# Reading an antibody interface on Virulence-associated protein I

A lone arginine stands among the glutamates, aspartates and hydrophobic side chains of this site on Virulence-associated protein I, the target of an antibody Fv.

Target sequence: MNNWESPIHPGEILADELEEINLDVSQLATRINISENELEQILKRQGNITGDIALKLGRFFNTGAEIWMNLQKAYELDIAREKLGNTLEKIIPYQSLSSG

Starting design: VH: EVQLLESGGGLVQPGGSLRLSCAASGFTFSYRHMSWVRQAPGKGLEWVSSIFVILGRTYYADSVKGRFTISRDNSKNTLYLQMNSLRAEDTAVYYCARRPYPYDDSPEGQAVWGQGTTVTVSS VL: QAVLTQPASLSASPGASASLTCTLRSGLSVGSFAIYWYQQKPGSPPQYLLRYKSDSRKQQGSGVPSRFSGSKDASANAGILLISGLQSEDEADYYCMIRLNGALVFGGGTKLTVL

All structures and binding effects here are model predictions, not experimental findings.

Numbering is sequential along each chain. Residues marked heavy or light are the antibody's; all others are the target's. Each mutant is made from and compared with the incumbent, the best design so far, and only mutants that beat it are carried forward.

## Heavy R to Y at position 32

Problem: Heavy R32 forms a salt bridge with E12, near R45. Will the target be bound less tightly with tyrosine here?

Solution: Yes, far less tightly, by prediction. The mutant cannot be placed reliably on the target, so blaming the missing salt bridge is only an inference.

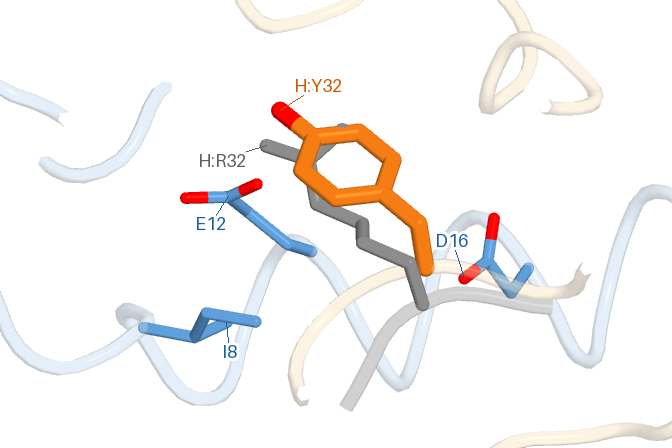
Heavy R (gray) to Y (orange) at position 32, overlaid on the incumbent's pose, with target I8, E12 and D16 in blue. In every panel, a dashed line is a polar contact in that particular model; the text goes by what most predictions agree on, which may be fewer bonds.

## Heavy R to N at position 99, light Y to R at position 36

Problem: Heavy R99 pairs with D16, and light Y36 hydrogen-bonds to E19. If built, would this double mutant beat the incumbent?

Solution: Probably not; they are predicted to be even. Heavy N99 makes no lasting contact, while light R36 takes over the E19 salt bridge from light R51. Gains and losses may cancel.

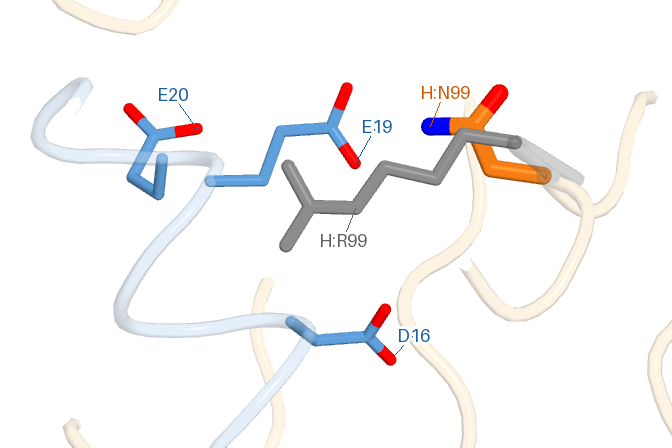
Heavy R to N at position 99, with target D16, E19 and E20.

## Heavy Y to G at position 31, heavy F to K at position 52

Problem: Heavy Y31 rests against I8, I13 and L71, and heavy F52 against E20. Is this pair of mutations affinity-enhancing, affinity-reducing or affinity-neutral?

Solution: Affinity-enhancing, as modelled, and both are kept. Heavy G31 only grazes I8 and I13, while heavy K52 forms a salt bridge with E17. Lysine plausibly suits these acidic surroundings, but neither mutation can be credited alone.

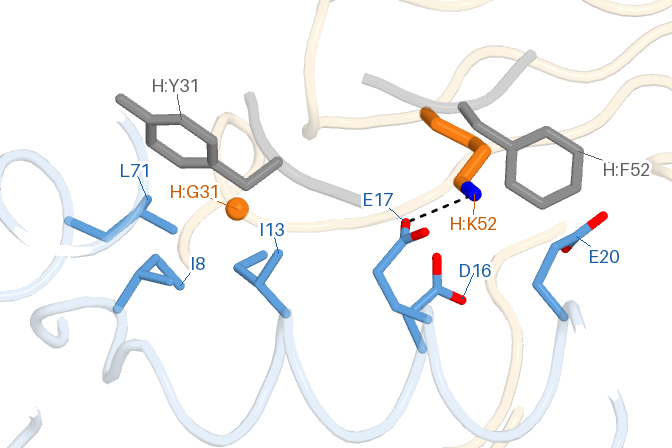
Heavy Y to G at position 31 and F to K at position 52, with target I8, I13, E17 and E20.

## Light K to Q at position 53

Problem: Light K53 forms a salt bridge with D24. Is the glutamine mutant expected to keep, gain or lose binding?

Solution: It is expected to keep it. Light Q53 loses touch with the target, but heavy K52 and heavy Y59 engage E20, perhaps compensating.

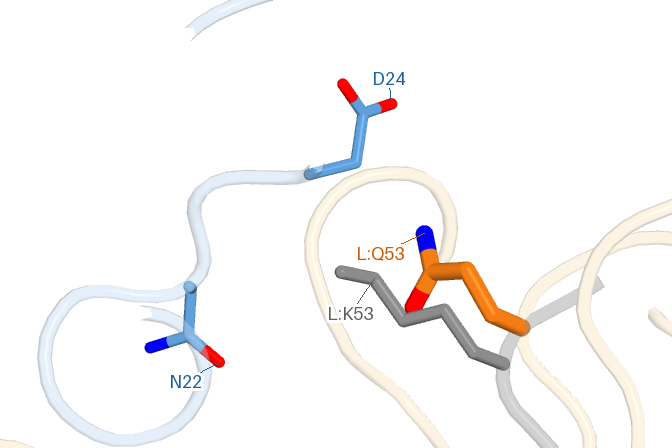
Light K to Q at position 53, with target N22 and D24.

## Heavy G to L at position 31, heavy R to N at position 99

Problem: Heavy G31 brushes I8 and I13, and heavy R99 pairs with D16. Will the target be bound less tightly after both mutations?

Solution: Yes, less tightly in the model. Heavy L31 meets I8, heavy N99 disengages, and heavy R32 lets go of E12. The lost salt bridges may be responsible, though others form.

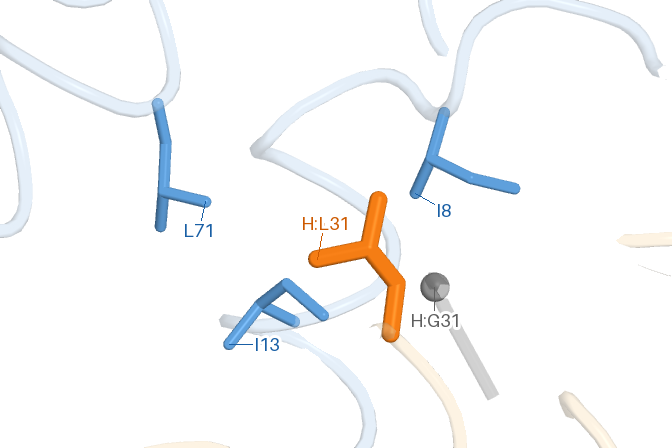
Heavy G to L at position 31, with target I8, I13 and L71.

## Light R to N at position 99

Problem: Light R99 forms salt bridges with D16 and E20 and touches E19. Would an asparagine mutant beat the incumbent?

Solution: Most likely, yes; with better predicted binding, it becomes the incumbent. Light N99 lies against E20 and makes a backbone hydrogen bond with N22, as does light A34. Heavy K52 and heavy Y59 also bond to E20, so the shorter side chain may let neighbouring loops settle.

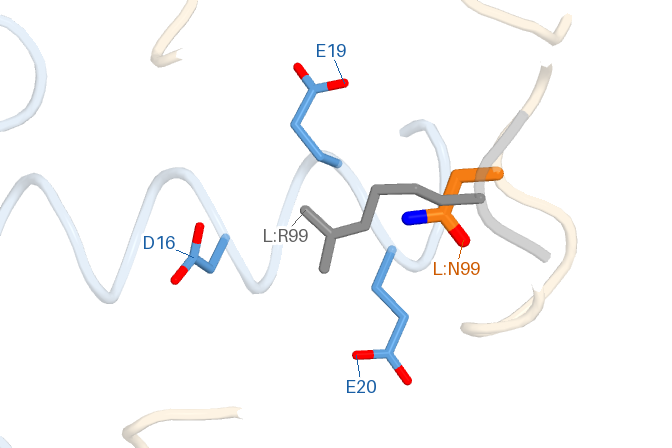
Light R to N at position 99, with target D16, E19 and E20.

## Heavy T to Y at position 28, light N to I at position 99

Problem: Heavy T28 hydrogen-bonds to the backbone of W4 and S6, and light N99 contacts E20 and N22. Do these mutations enhance affinity, reduce it or leave it alone?

Solution: They reduce predicted affinity. Heavy Y28 trades its hydrogen bonds for contact with I8, while light I99 keeps both partners and adds E19. Polar contacts with D16, N22 and D24 lapse elsewhere, possibly explaining the decline.

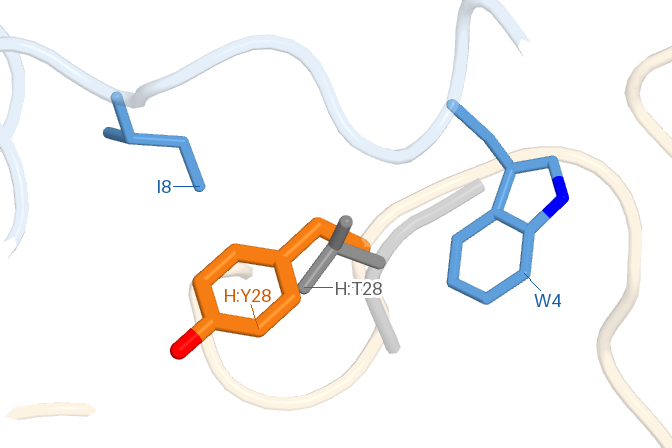
Heavy T to Y at position 28, with the incumbent overlaid on the mutant's pose, beside target W4 and I8.

## Heavy T to K at position 28

Problem: Heavy T28 still bonds to W4 and S6. Should lysine keep, gain or lose binding?

Solution: It is predicted to keep it. Heavy K28 lies along W4, P7 and I8, where its long side chain may make up for the missing hydrogen bonds.

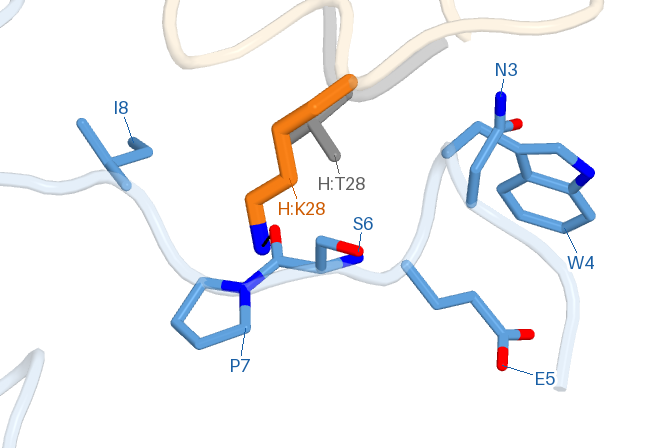
Heavy T to K at position 28, with target W4, S6, P7 and I8.

## Heavy Y to H at position 103, light G to D at position 102

Problem: Heavy Y103 leans on A15 and L43, and light G102 skims E20. Will this mutant hold the target less tightly?

Solution: Yes, computed binding is weaker. Heavy H103 retains only L43, and light D102 brings negative charge beside E20. Reduced packing, repulsion or both could be the cause.

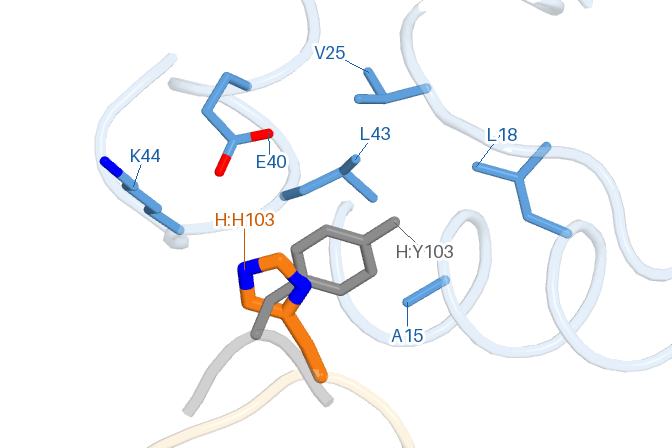
Heavy Y to H at position 103, with target A15, L43 and K44.

## Heavy Y to E at position 101

Problem: Heavy Y101 nestles against E12, A15 and R45 and hydrogen-bonds to the backbone of G11 and L43. Would a glutamate mutant outdo the incumbent?

Solution: Probably not; it is predicted to fall short. Heavy E101 gives up those contacts and sits near E12 and D16, which likely repel it.

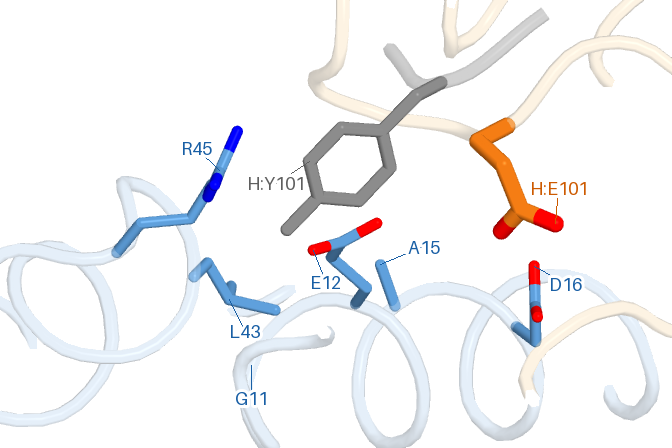
Heavy Y to E at position 101, with target E12, A15, D16 and R45.

## Light Y to E at position 36

Problem: Light Y36 hydrogen-bonds to E19. Is glutamate here affinity-enhancing, affinity-reducing or affinity-neutral?

Solution: Affinity-reducing, by prediction. Light E36 faces E19 with the same charge. Repulsion is the likely reason, consistent with arginine being tolerated here in a double mutant.

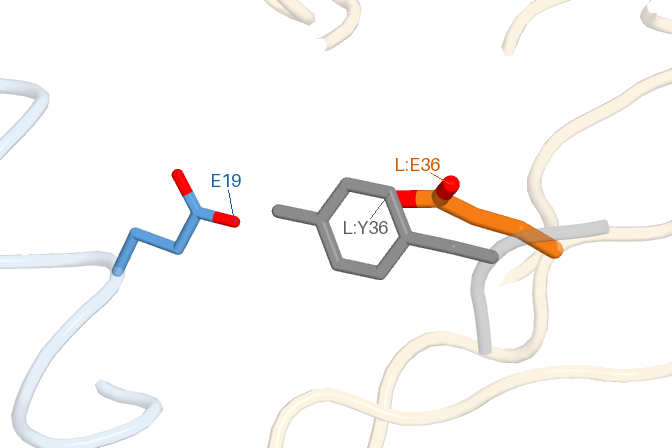
Light Y to E at position 36, with target E19.

## Light R to N at position 57

Problem: Light R57 forms salt bridges with E36 and E40. Is the asparagine mutant likely to keep, gain or lose binding?

Solution: It is expected to keep it. Light N57 hydrogen-bonds to D24 instead, suggesting that those bridges are replaceable.

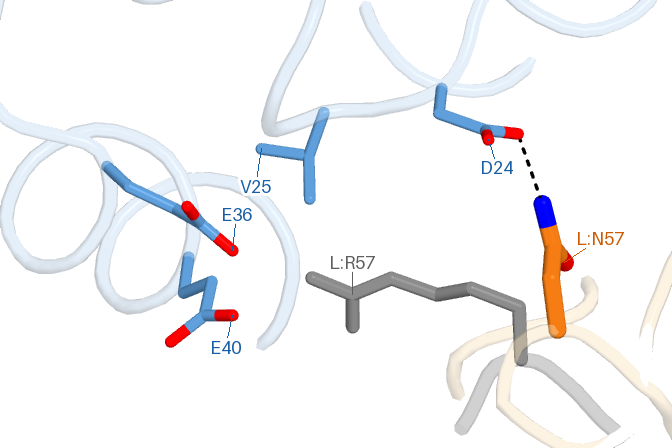
Light R to N at position 57, with target D24, E36 and E40.

## Light F to L at position 33

Problem: Light F33 rests on N22. Will leucine loosen the hold on the target?

Solution: No, modelled binding is about equally tight. Light L33 also covers N22, so the aromatic ring seems unnecessary.

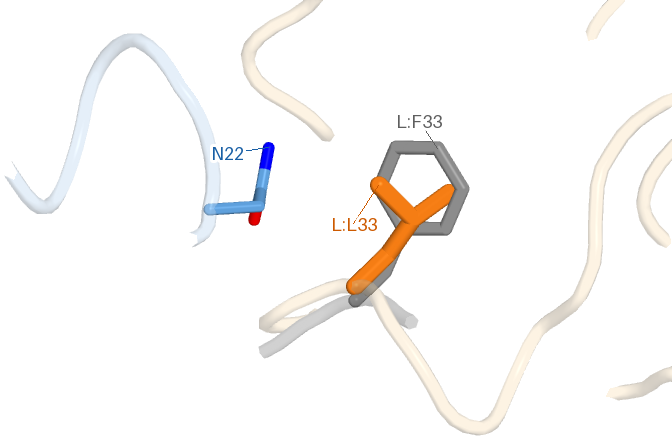
Light F to L at position 33, with target N22.

## Heavy R to H at position 99

Problem: Heavy R99 holds D16 through packing, a salt bridge and a hydrogen bond to its backbone. If built, would the histidine mutant beat the incumbent?

Solution: Probably not; its predicted binding is weaker. Heavy H99 finds no stable partner, although heavy H33 and heavy K52 pick up D16. Shorter and mostly uncharged, histidine is presumably a poor substitute beside this aspartate.

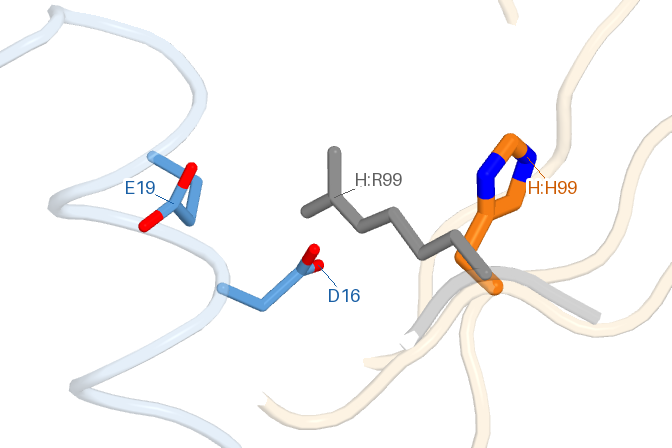
Heavy R to H at position 99, with target D16 and E19.

## Heavy E to R at position 108

Problem: Heavy E108 has no persistent contact with the target. Does arginine count as affinity-enhancing, affinity-reducing or affinity-neutral?

Solution: Affinity-enhancing in the model, and it is carried forward. Heavy R108 pairs with E12, hydrogen-bonds to S6 and the P7 backbone, and lies against R45 despite their like charges. Heavy R99 meanwhile loses its bonds to D16. The benefit could come from the new contacts or from removing an acid near an acidic surface.

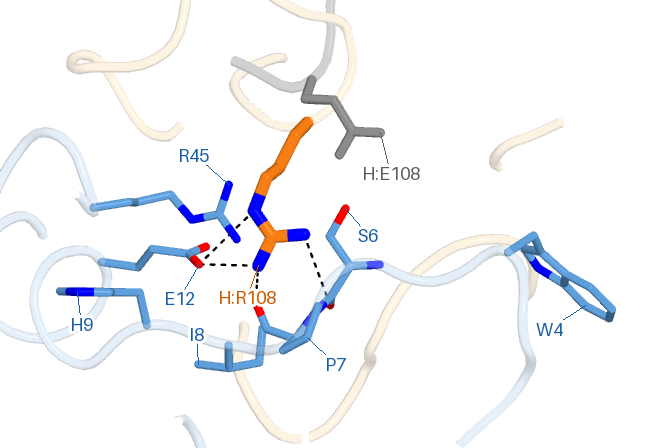
Heavy E to R at position 108, with target S6, P7, E12 and R45.

## Heavy H to S at position 33

Problem: Heavy H33 makes only glancing contact with D16. Should serine keep, gain or lose binding?

Solution: It is predicted to gain binding, and this mutant becomes the incumbent. Heavy S33 hydrogen-bonds to D16, and heavy K52 adds a salt bridge there. The small hydroxyl side chain may leave room for both.

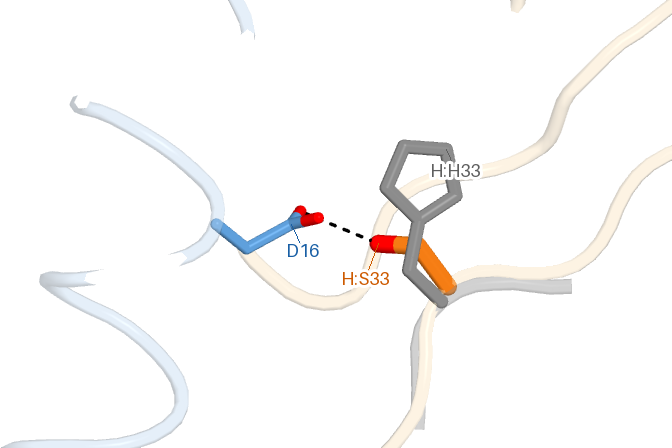
Heavy H to S at position 33, with target D16.

## Heavy R to Q at position 108

Problem: Heavy R108 contacts P7, E12 and R45. Will the target be bound less tightly with glutamine?

Solution: No, about equally tightly by prediction, so arginine stays. Heavy Q108 makes no lasting contact, suggesting that the earlier gain here owes more to removing glutamate than to arginine's bonds.

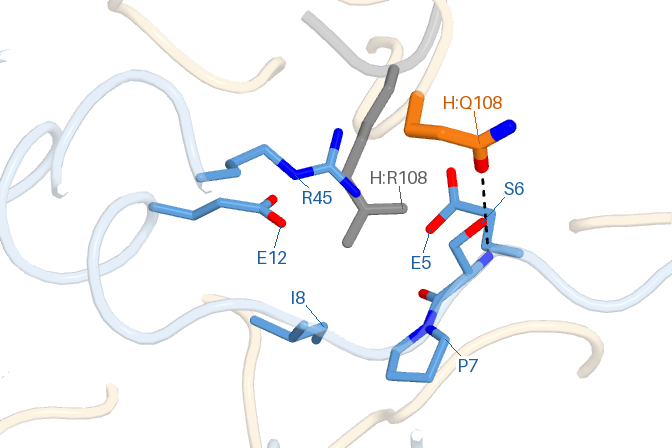
Heavy R to Q at position 108, with target P7, E12 and R45.

## The resulting design

The best design of the series carries heavy G31, heavy S33, heavy K52, heavy R108 and light N99. It is predicted to bind far better than the start, and its interface is modelled with confidence.

Final design: VH: EVQLLESGGGLVQPGGSLRLSCAASGFTFSGRSMSWVRQAPGKGLEWVSSIKVILGRTYYADSVKGRFTISRDNSKNTLYLQMNSLRAEDTAVYYCARRPYPYDDSPRGQAVWGQGTTVTVSS VL: QAVLTQPASLSASPGASASLTCTLRSGLSVGSFAIYWYQQKPGSPPQYLLRYKSDSRKQQGSGVPSRFSGSKDASANAGILLISGLQSEDEADYYCMINLNGALVFGGGTKLTVL

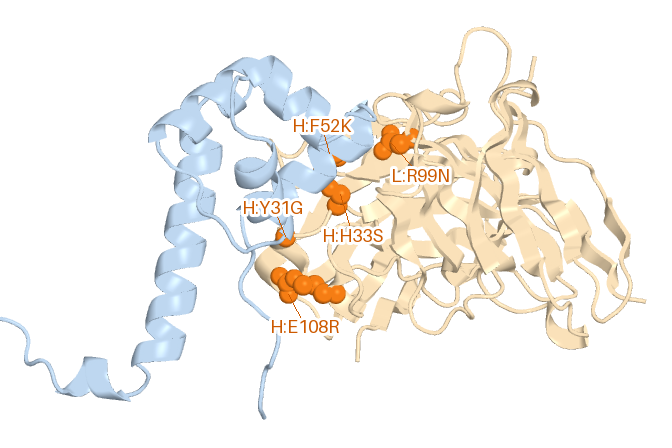
The whole final complex, with the target pale blue, the antibody pale orange and side chains that differ from the start as orange spheres.

## What this target wants

The predictions favor hydrogen-bond donors and well-placed positive charge along the target's acidic helix: heavy K52 among D16, E17 and E20, a small heavy S33 at D16, and light Y36 at E19. More charge is not always preferred, since asparagine outranks arginine at light 99, and glutamine matches it at heavy 108.

Packing comes from the rings of heavy Y101 and heavy Y103 around A15, and from hydrophobic heavy I54, never varied, against I13, I67 and W68. Light 33, 53 and 57 each tolerate the substitution tried, as heavy 28 does lysine.

The predictions disfavor tyrosine at heavy 32, histidine at heavy 99 and, most consistently, acidic side chains near this acidic face, as at heavy 101, heavy 108 and light 36.